Mutating a nanobody against a CPCC family cysteine-rich protein

The target, a CPCC family cysteine-rich protein from Flavobacteriaceae: MRERKTFDTSKLSKEDLRLLESFHNRRRRINSFISKNDLKLTTCPGCGFPTFTEDWFHEICGVCNWQNDGQDDPHADEVWGGPNYKLSLTENRLNICRTLEEKSKALNGVAMQDPNEIMDVLKAHQKRMDSFDDDKMMNALRDDPIWEEWTKARKEVLNDLIKR

The starting nanobody, numbered sequentially like the target: QVQLQESGGGLEQPGGSLRLSCATSGVTRPFYTVGWYRQAPGKQRELVATFIPGGEIEYADFVEGRFTISRDNAKNTVYLQMNGLRPEDTAVYYCHAAVEPEDGFAYRSYWGQGTQVTVSS

Folding the sequences together gives this model.
Amino acid sequence: MRERKTFDTSKLSKEDLRLLESFHNRRRRINSFISKNDLKLTTCPGCGFPTFTEDWFHEICGVCNWQNDGQDDPHADEVWGGPNYKLSLTENRLNICRTLEEKSKALNGVAMQDPNEIMDVLKAHQKRMDSFDDDKMMNALRDDPIWEEWTKARKEVLNDLIKR
Amino acid sequence: QVQLQESGGGLEQPGGSLRLSCATSGVTRPFYTVGWYRQAPGKQRELVATFIPGGEIEYADFVEGRFTISRDNAKNTVYLQMNGLRPEDTAVYYCHAAVEPEDGFAYRSYWGQGTQVTVSS
């Protein structure tokens, strides 16, 4: 009988638990904001930001790259495979929280908490990514410098989510 | 409407080769990723090979140099050349693409219906 692969939570440090609590606090705050304003958005179970539509199945988060497969909190420690390969939700949440903390230190700021400011960042980021020419992107060869420009722009969202 | 259609699966002997094709249509935005996954009976779906942003390629460890992903933009087709086939490669192989959003903050994921690969002695 084959055992189900799970992320081992028995050795999470106090710092790891604090980071996971910060994820849950952010997600609850944004979920409350979504509900209060009747927005047609769903928070990503991997990073807590409001990146998914109500038709979220198989969407890929533009902030953390979690590919939504229906996995969420009762099963966050499990590895379901597929598009997320060996990654559990718990592991993804920790990775994003650590990245935000590292960027906060590097930029001398704090991770953004206000859902209105977060929405403004996400909308600005969408405009930034839309500025890339679709025909050029679709026809670009692997060596085209547009890929480096695109990749840099794509990663900027995590910096933008730091309030300085 | 994005559509992915796989072909090229079949029955092969150990050590043999197969070439899978994924014809893509209806794509109006750039691919974020496009590639291949597989699912054997009773197992989770797993990555085989994919193009990632920048034209880079990611292979699963179990590929061990036996499979090669490629694409032909003129034909809108992604290929998986499978050499040195083993019985454990028996699975349904799925084409997968993630496409840049037209609006919103998430990429849209699409799957083909799959093509069966069977390797038996």

All structures and binding effects here were predicted by computation, and none was measured.

In the Y107L/R108N variant, the predicted bond with the target was far weaker than in the starting design, our first baseline. In CDR3, Y107 had lain against the target's I60, G62 and R154, while R108 had formed salt bridges with its D55 and E59. The variant could not be placed reliably, so the ring, the charge or both may have mattered.

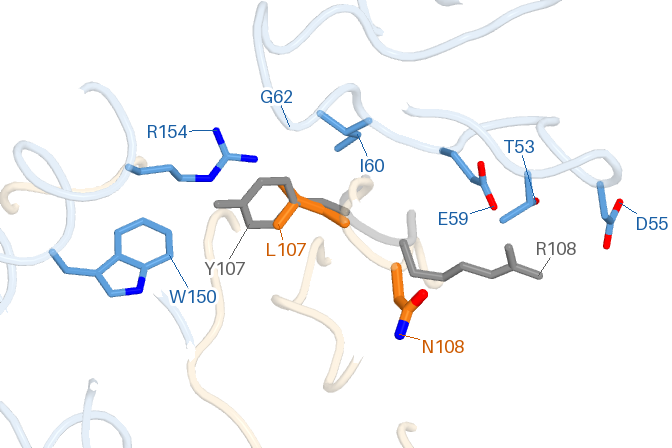
Y107L/R108N near target D55, E59, I60 and R154, with old side chains gray, new ones orange and target residues blue. In every panel, a dashed line is a polar contact in that particular model; some don't hold up in repeat predictions, and the text doesn't count them.

Our model estimated that R29P/F105L sharply diminished binding. R29, in CDR1, had paired with the target's D134, and F105, in CDR3, had nestled among its T51, M119, L122, K123 and Q126. No dependable complex emerged. Proline cannot form a salt bridge, and leucine may have filled that largely hydrophobic site poorly.

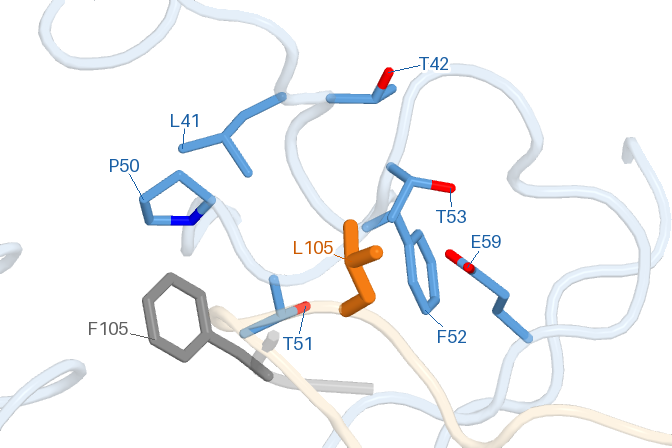
F105L laid onto the earlier pose, near target P50, T51 and F52.

The predicted binding outcome for P30L/E56I, compared with the baseline, was a gain. P30 had rested against the target's D134, M137 and M138. Leucine kept both methionines, reached W150 and hydrogen-bonded to D134 through its backbone, which in proline lacks an amide hydrogen. In CDR2, E56 had only grazed target R142, and isoleucine found no lasting partner. The contacts pointed toward L30, though neither mutation was tested alone. This became the baseline.

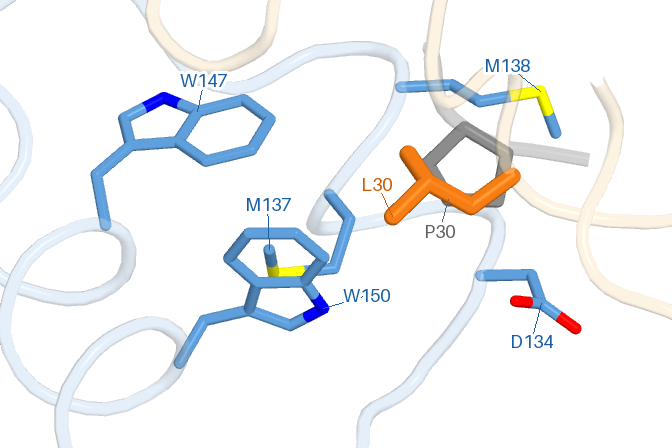
P30L beside target D134, M137, M138 and W150.

For the Y107I/R108K variant, binding to the target probably deteriorated greatly. Isoleucine held on to target I60 but lost R154, and lysine kept the salt bridge to E59 but lost D55. Even with the positive charge preserved, this pair seemed a poor substitute for an aromatic ring and arginine's broad charged tip.

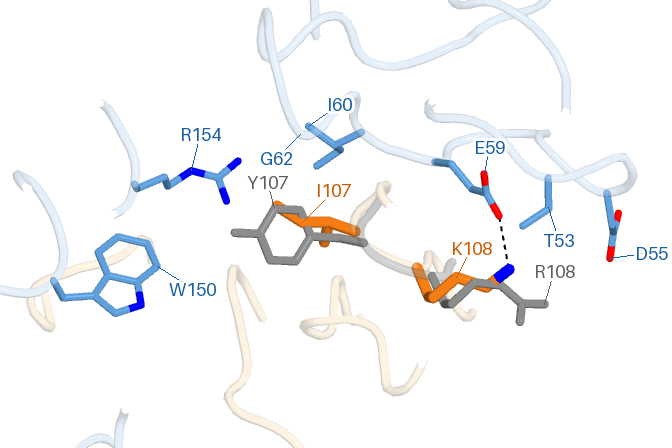
Y107I/R108K near target D55, E59, I60 and R154.

Next came R29F/G104S, predicted to bind much more weakly than the baseline. R29 had bridged the target's D130 and D134, an acidic patch ill suited to phenylalanine. G104, in CDR3, had only brushed target Q126. The variant's position was too uncertain to reveal new contacts.

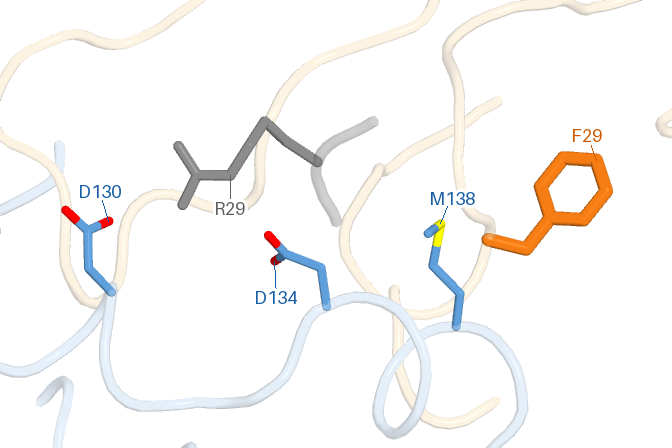
R29F laid onto the earlier pose, near target D130, D134 and M138.

In the G54R/A106S variant, the modelled bond with the target was stronger than in the baseline. G54, in CDR2, had hardly reached the target. Arginine lay against its W147, hydrogen-bonded to the backbone of R142 and formed a salt bridge with E148. In CDR3, serine kept alanine's contacts with target F52 and E59 and added hydrogen bonds to E59 and the T51 backbone. Either mutation could have helped, and both entered the baseline, although the binder's R108 lost its bridge to target D55.

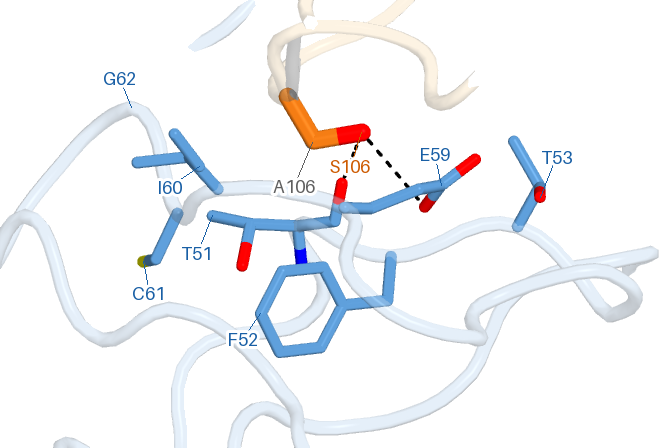
A106S among target T51, F52 and E59.

Our model estimated that P53A/E102S greatly diminished binding. P53, in CDR2, had touched the target's W147 and W150, whereas alanine touched only W150. In CDR3, serine lost the backbone hydrogen bond from E102 to target Q126. The binder's L30 also lost hold of target D134 and M138, so proline's rigidity may have helped position neighboring loops.

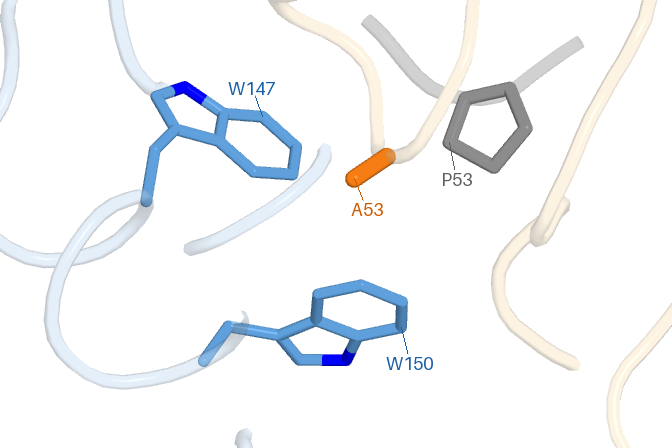
P53A beside target W147 and W150.

The computed binding outcome for P101D/Y107F, against the baseline, was a heavy loss. P101, in CDR3, had skimmed the target's Q126 and D130, and Y107 had hydrogen-bonded to R154. No trustworthy arrangement was found. Aspartate may have loosened the loop or been repelled by D130.

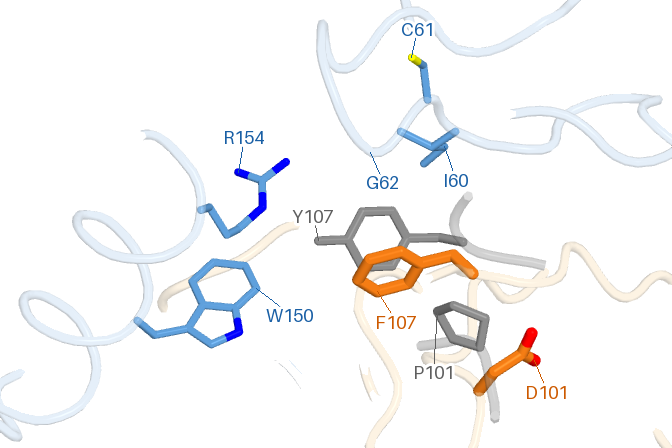
Y107F from P101D/Y107F, laid onto the earlier pose near target I60, W150 and R154.

For the E58D/Y107F variant, binding to the target probably deteriorated. E58, in CDR2, had touched and hydrogen-bonded to the target's Y85, and the shorter aspartate made no stable contact. F107 gave up tyrosine's hydrogen bond to target R154 but lay against I60, G62 and R154. Either missing bond might have explained the loss.

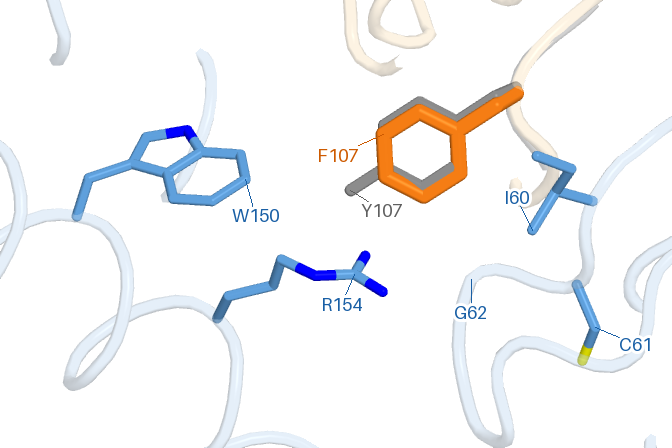
Y107F near target I60, G62 and R154.

We then evaluated F31I/Y107F, which was predicted to bind more strongly than the baseline. In CDR1, F31 had lacked a stable partner, and isoleucine just reached target M138. F107 kept the backbone hydrogen bond to target I60 and settled against I60, W150 and R154. The tyrosine hydroxyl thus appeared dispensable, which cast suspicion on P101D and E58D in the preceding designs. Both mutations were carried forward, with the credit unresolved.

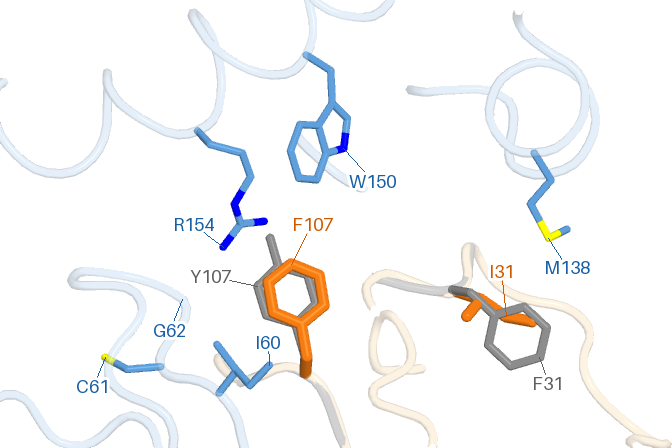
F31I/Y107F near target I60, M138, W150 and R154.

In the F105L/F107L variant, the predicted bond with the target was far weaker than in the new baseline. F105 had sat against the target's T51, M119, L122 and K123, and F107 against I60, W150 and R154. With leucines, the nanobody had no reliable placement. Greasiness alone apparently could not replace both broad, flat rings.

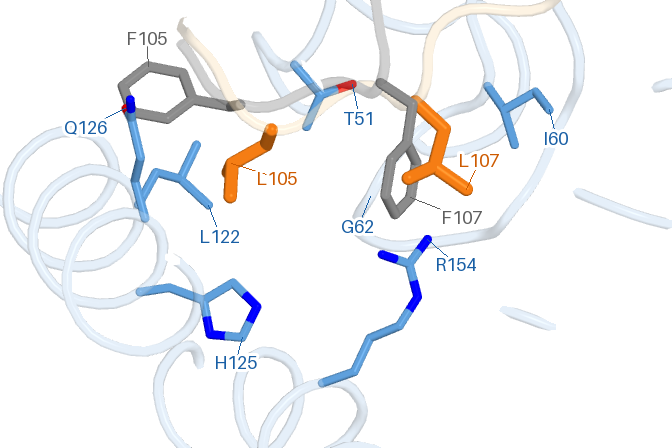
F105L/F107L near target T51, I60, L122 and R154.

Our model estimated that G104S/S109V markedly diminished binding. Like glycine, S104 only brushed target Q126. In CDR3, S109 had hydrogen-bonded to the backbone of target F57. Valine lost that bond, made a backbone bond to H58 and added contacts with I60 and Q67. Elsewhere, the binder's L30, Y32 and Y37 lost contacts, suggesting that the extra bulk shifted the fit.

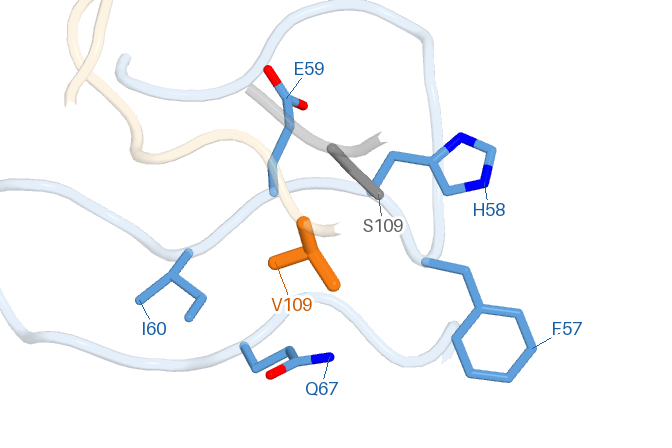
S109V among target F57, H58, I60 and Q67.

The predicted binding outcome for E58D/G104A, relative to the baseline, was a loss. This time aspartate kept the hydrogen bond to target Y85, so a missing bond could not explain both E58D results. Alanine lightly touched target Q126, as glycine had, and also T53. The contacts offered no clear explanation.

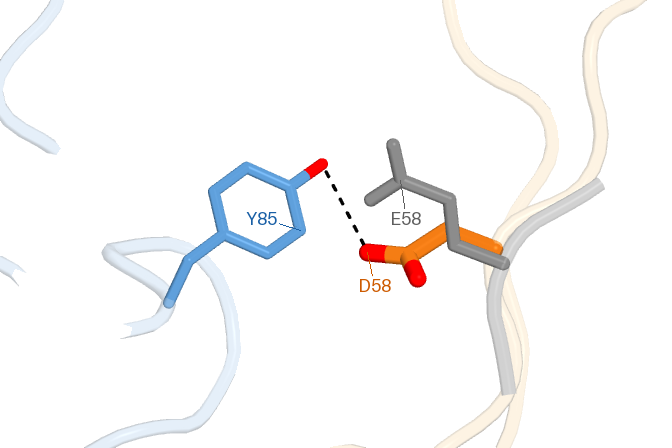
E58D beside target Y85.

For the P53M/S109T variant, binding to the target probably deteriorated severely. Methionine kept proline's contact with target W147 and added W150. Threonine, like valine, traded serine's bond to target F57 for a backbone bond to H58 and reached I60. The binder's L30 again lost target D134 and M138. Lost rigidity at 53 or branching at 109 could have disturbed the fit.

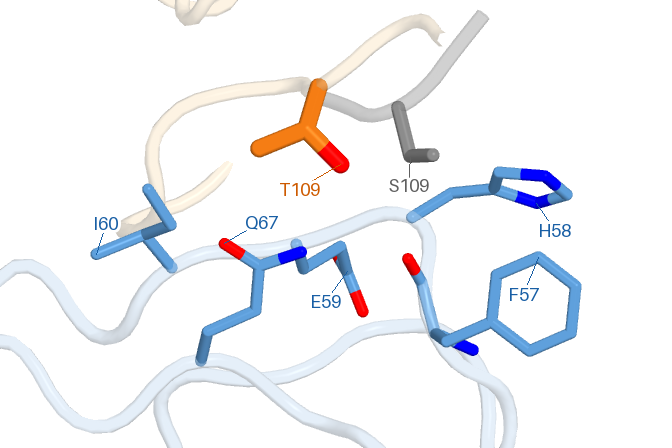
S109T among target F57, H58, E59 and I60.

Then came L30E/T33R, expected to bind much more weakly than the baseline. Glutamate gained a hydrogen bond to target W150 but lost leucine's contact with M138, and it put a charge on a hydrophobic patch beside acidic D134. Also in CDR1, arginine pressed against target I60, which threonine had only grazed, and hydrogen-bonded to Q67. The binder's H96, A98 and F107 lost contacts, possibly through crowding.

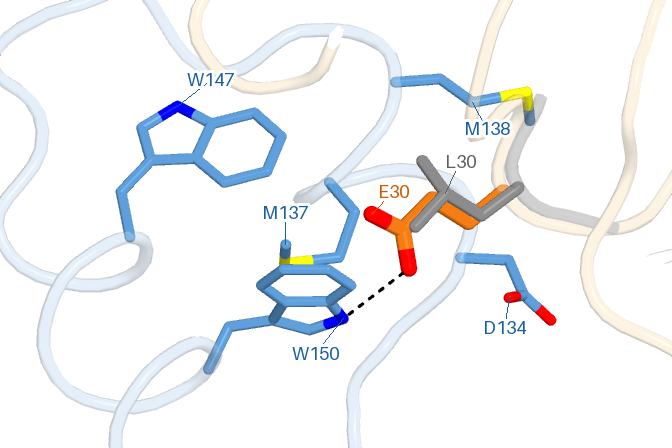
L30E beside target D134, M137, M138 and W150.

In the S106L/R108Q variant, the computed bond with the target was much weaker than in the baseline. S106 had hydrogen-bonded to the target's T51 and E59, and R108 had formed a salt bridge with E59. No convincing complex was obtained. Leucine lacks the hydroxyl and glutamine the charge, so E59 was presumably left poorly partnered.

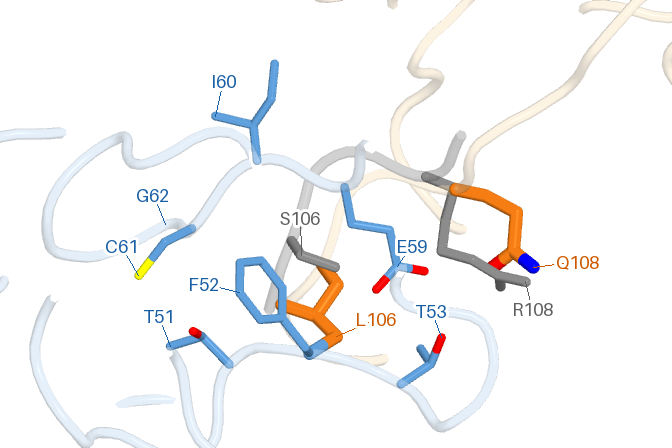
S106L/R108Q near target T51, F52, T53 and E59.

Our model estimated that R29F/G104F drastically diminished binding. It again removed the arginine that had paired with target D130 and D134, and it placed a large ring where glycine had skimmed Q126. The variant's placement was unreliable, leaving lost charge and crowding both plausible.

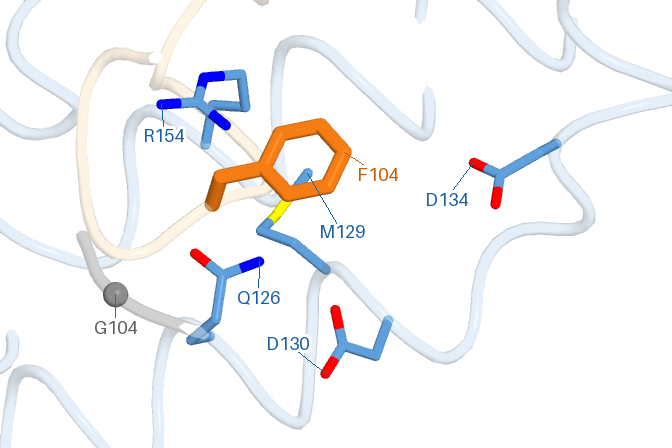
G104F laid onto the earlier pose, near target Q126, M129 and D130.

The best design overall carried P30L/F31I/G54R/E56I/A106S/Y107F. It was predicted to bind far better than the start, with a confidently modelled interface.

Its sequence was: QVQLQESGGGLEQPGGSLRLSCATSGVTRLIYTVGWYRQAPGKQRELVATFIPRGIIEYADFVEGRFTISRDNAKNTVYLQMNGLRPEDTAVYYCHAAVEPEDGFSFRSYWGQGTQVTVSS

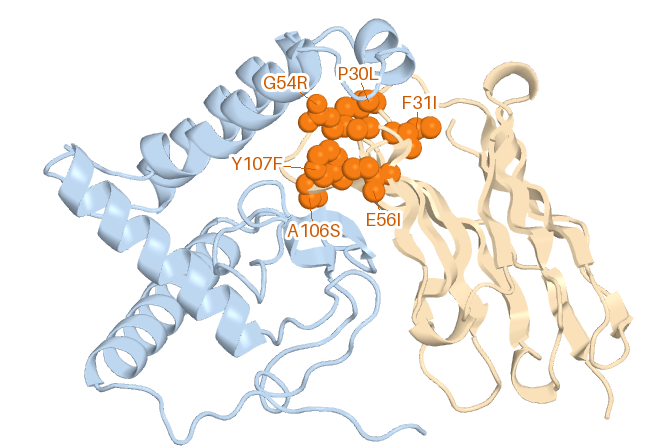
The final complex, with the target pale blue, the binder pale orange and side chains that differ from the start as orange spheres.

What did this target want? Because mutations always came in pairs, each preference remained an inference. The predictions favored a CDR3 that formed backbone hydrogen bonds with the target's I60 and G62, with aromatic rings at binder position 105, against target M119 and L122, and at 107, against I60, W150 and R154. They favored small, polar serines at 106 and 109, and hydrophobic leucine at 30 against target M137, M138 and W150. They also favored arginines facing the target's acids: binder R29 at D130 and D134, R54 at E148, and R108 at E59.

The designs predicted to lose suggested what to avoid in the binder: aliphatic replacements for the two rings, loss of R29 or R108, acid at 30 or 101, branching at 109 and shortening of E58. The predictions also favored keeping P53 and G104, perhaps for loop shape, since extra contacts alone did not ensure better modelled binding.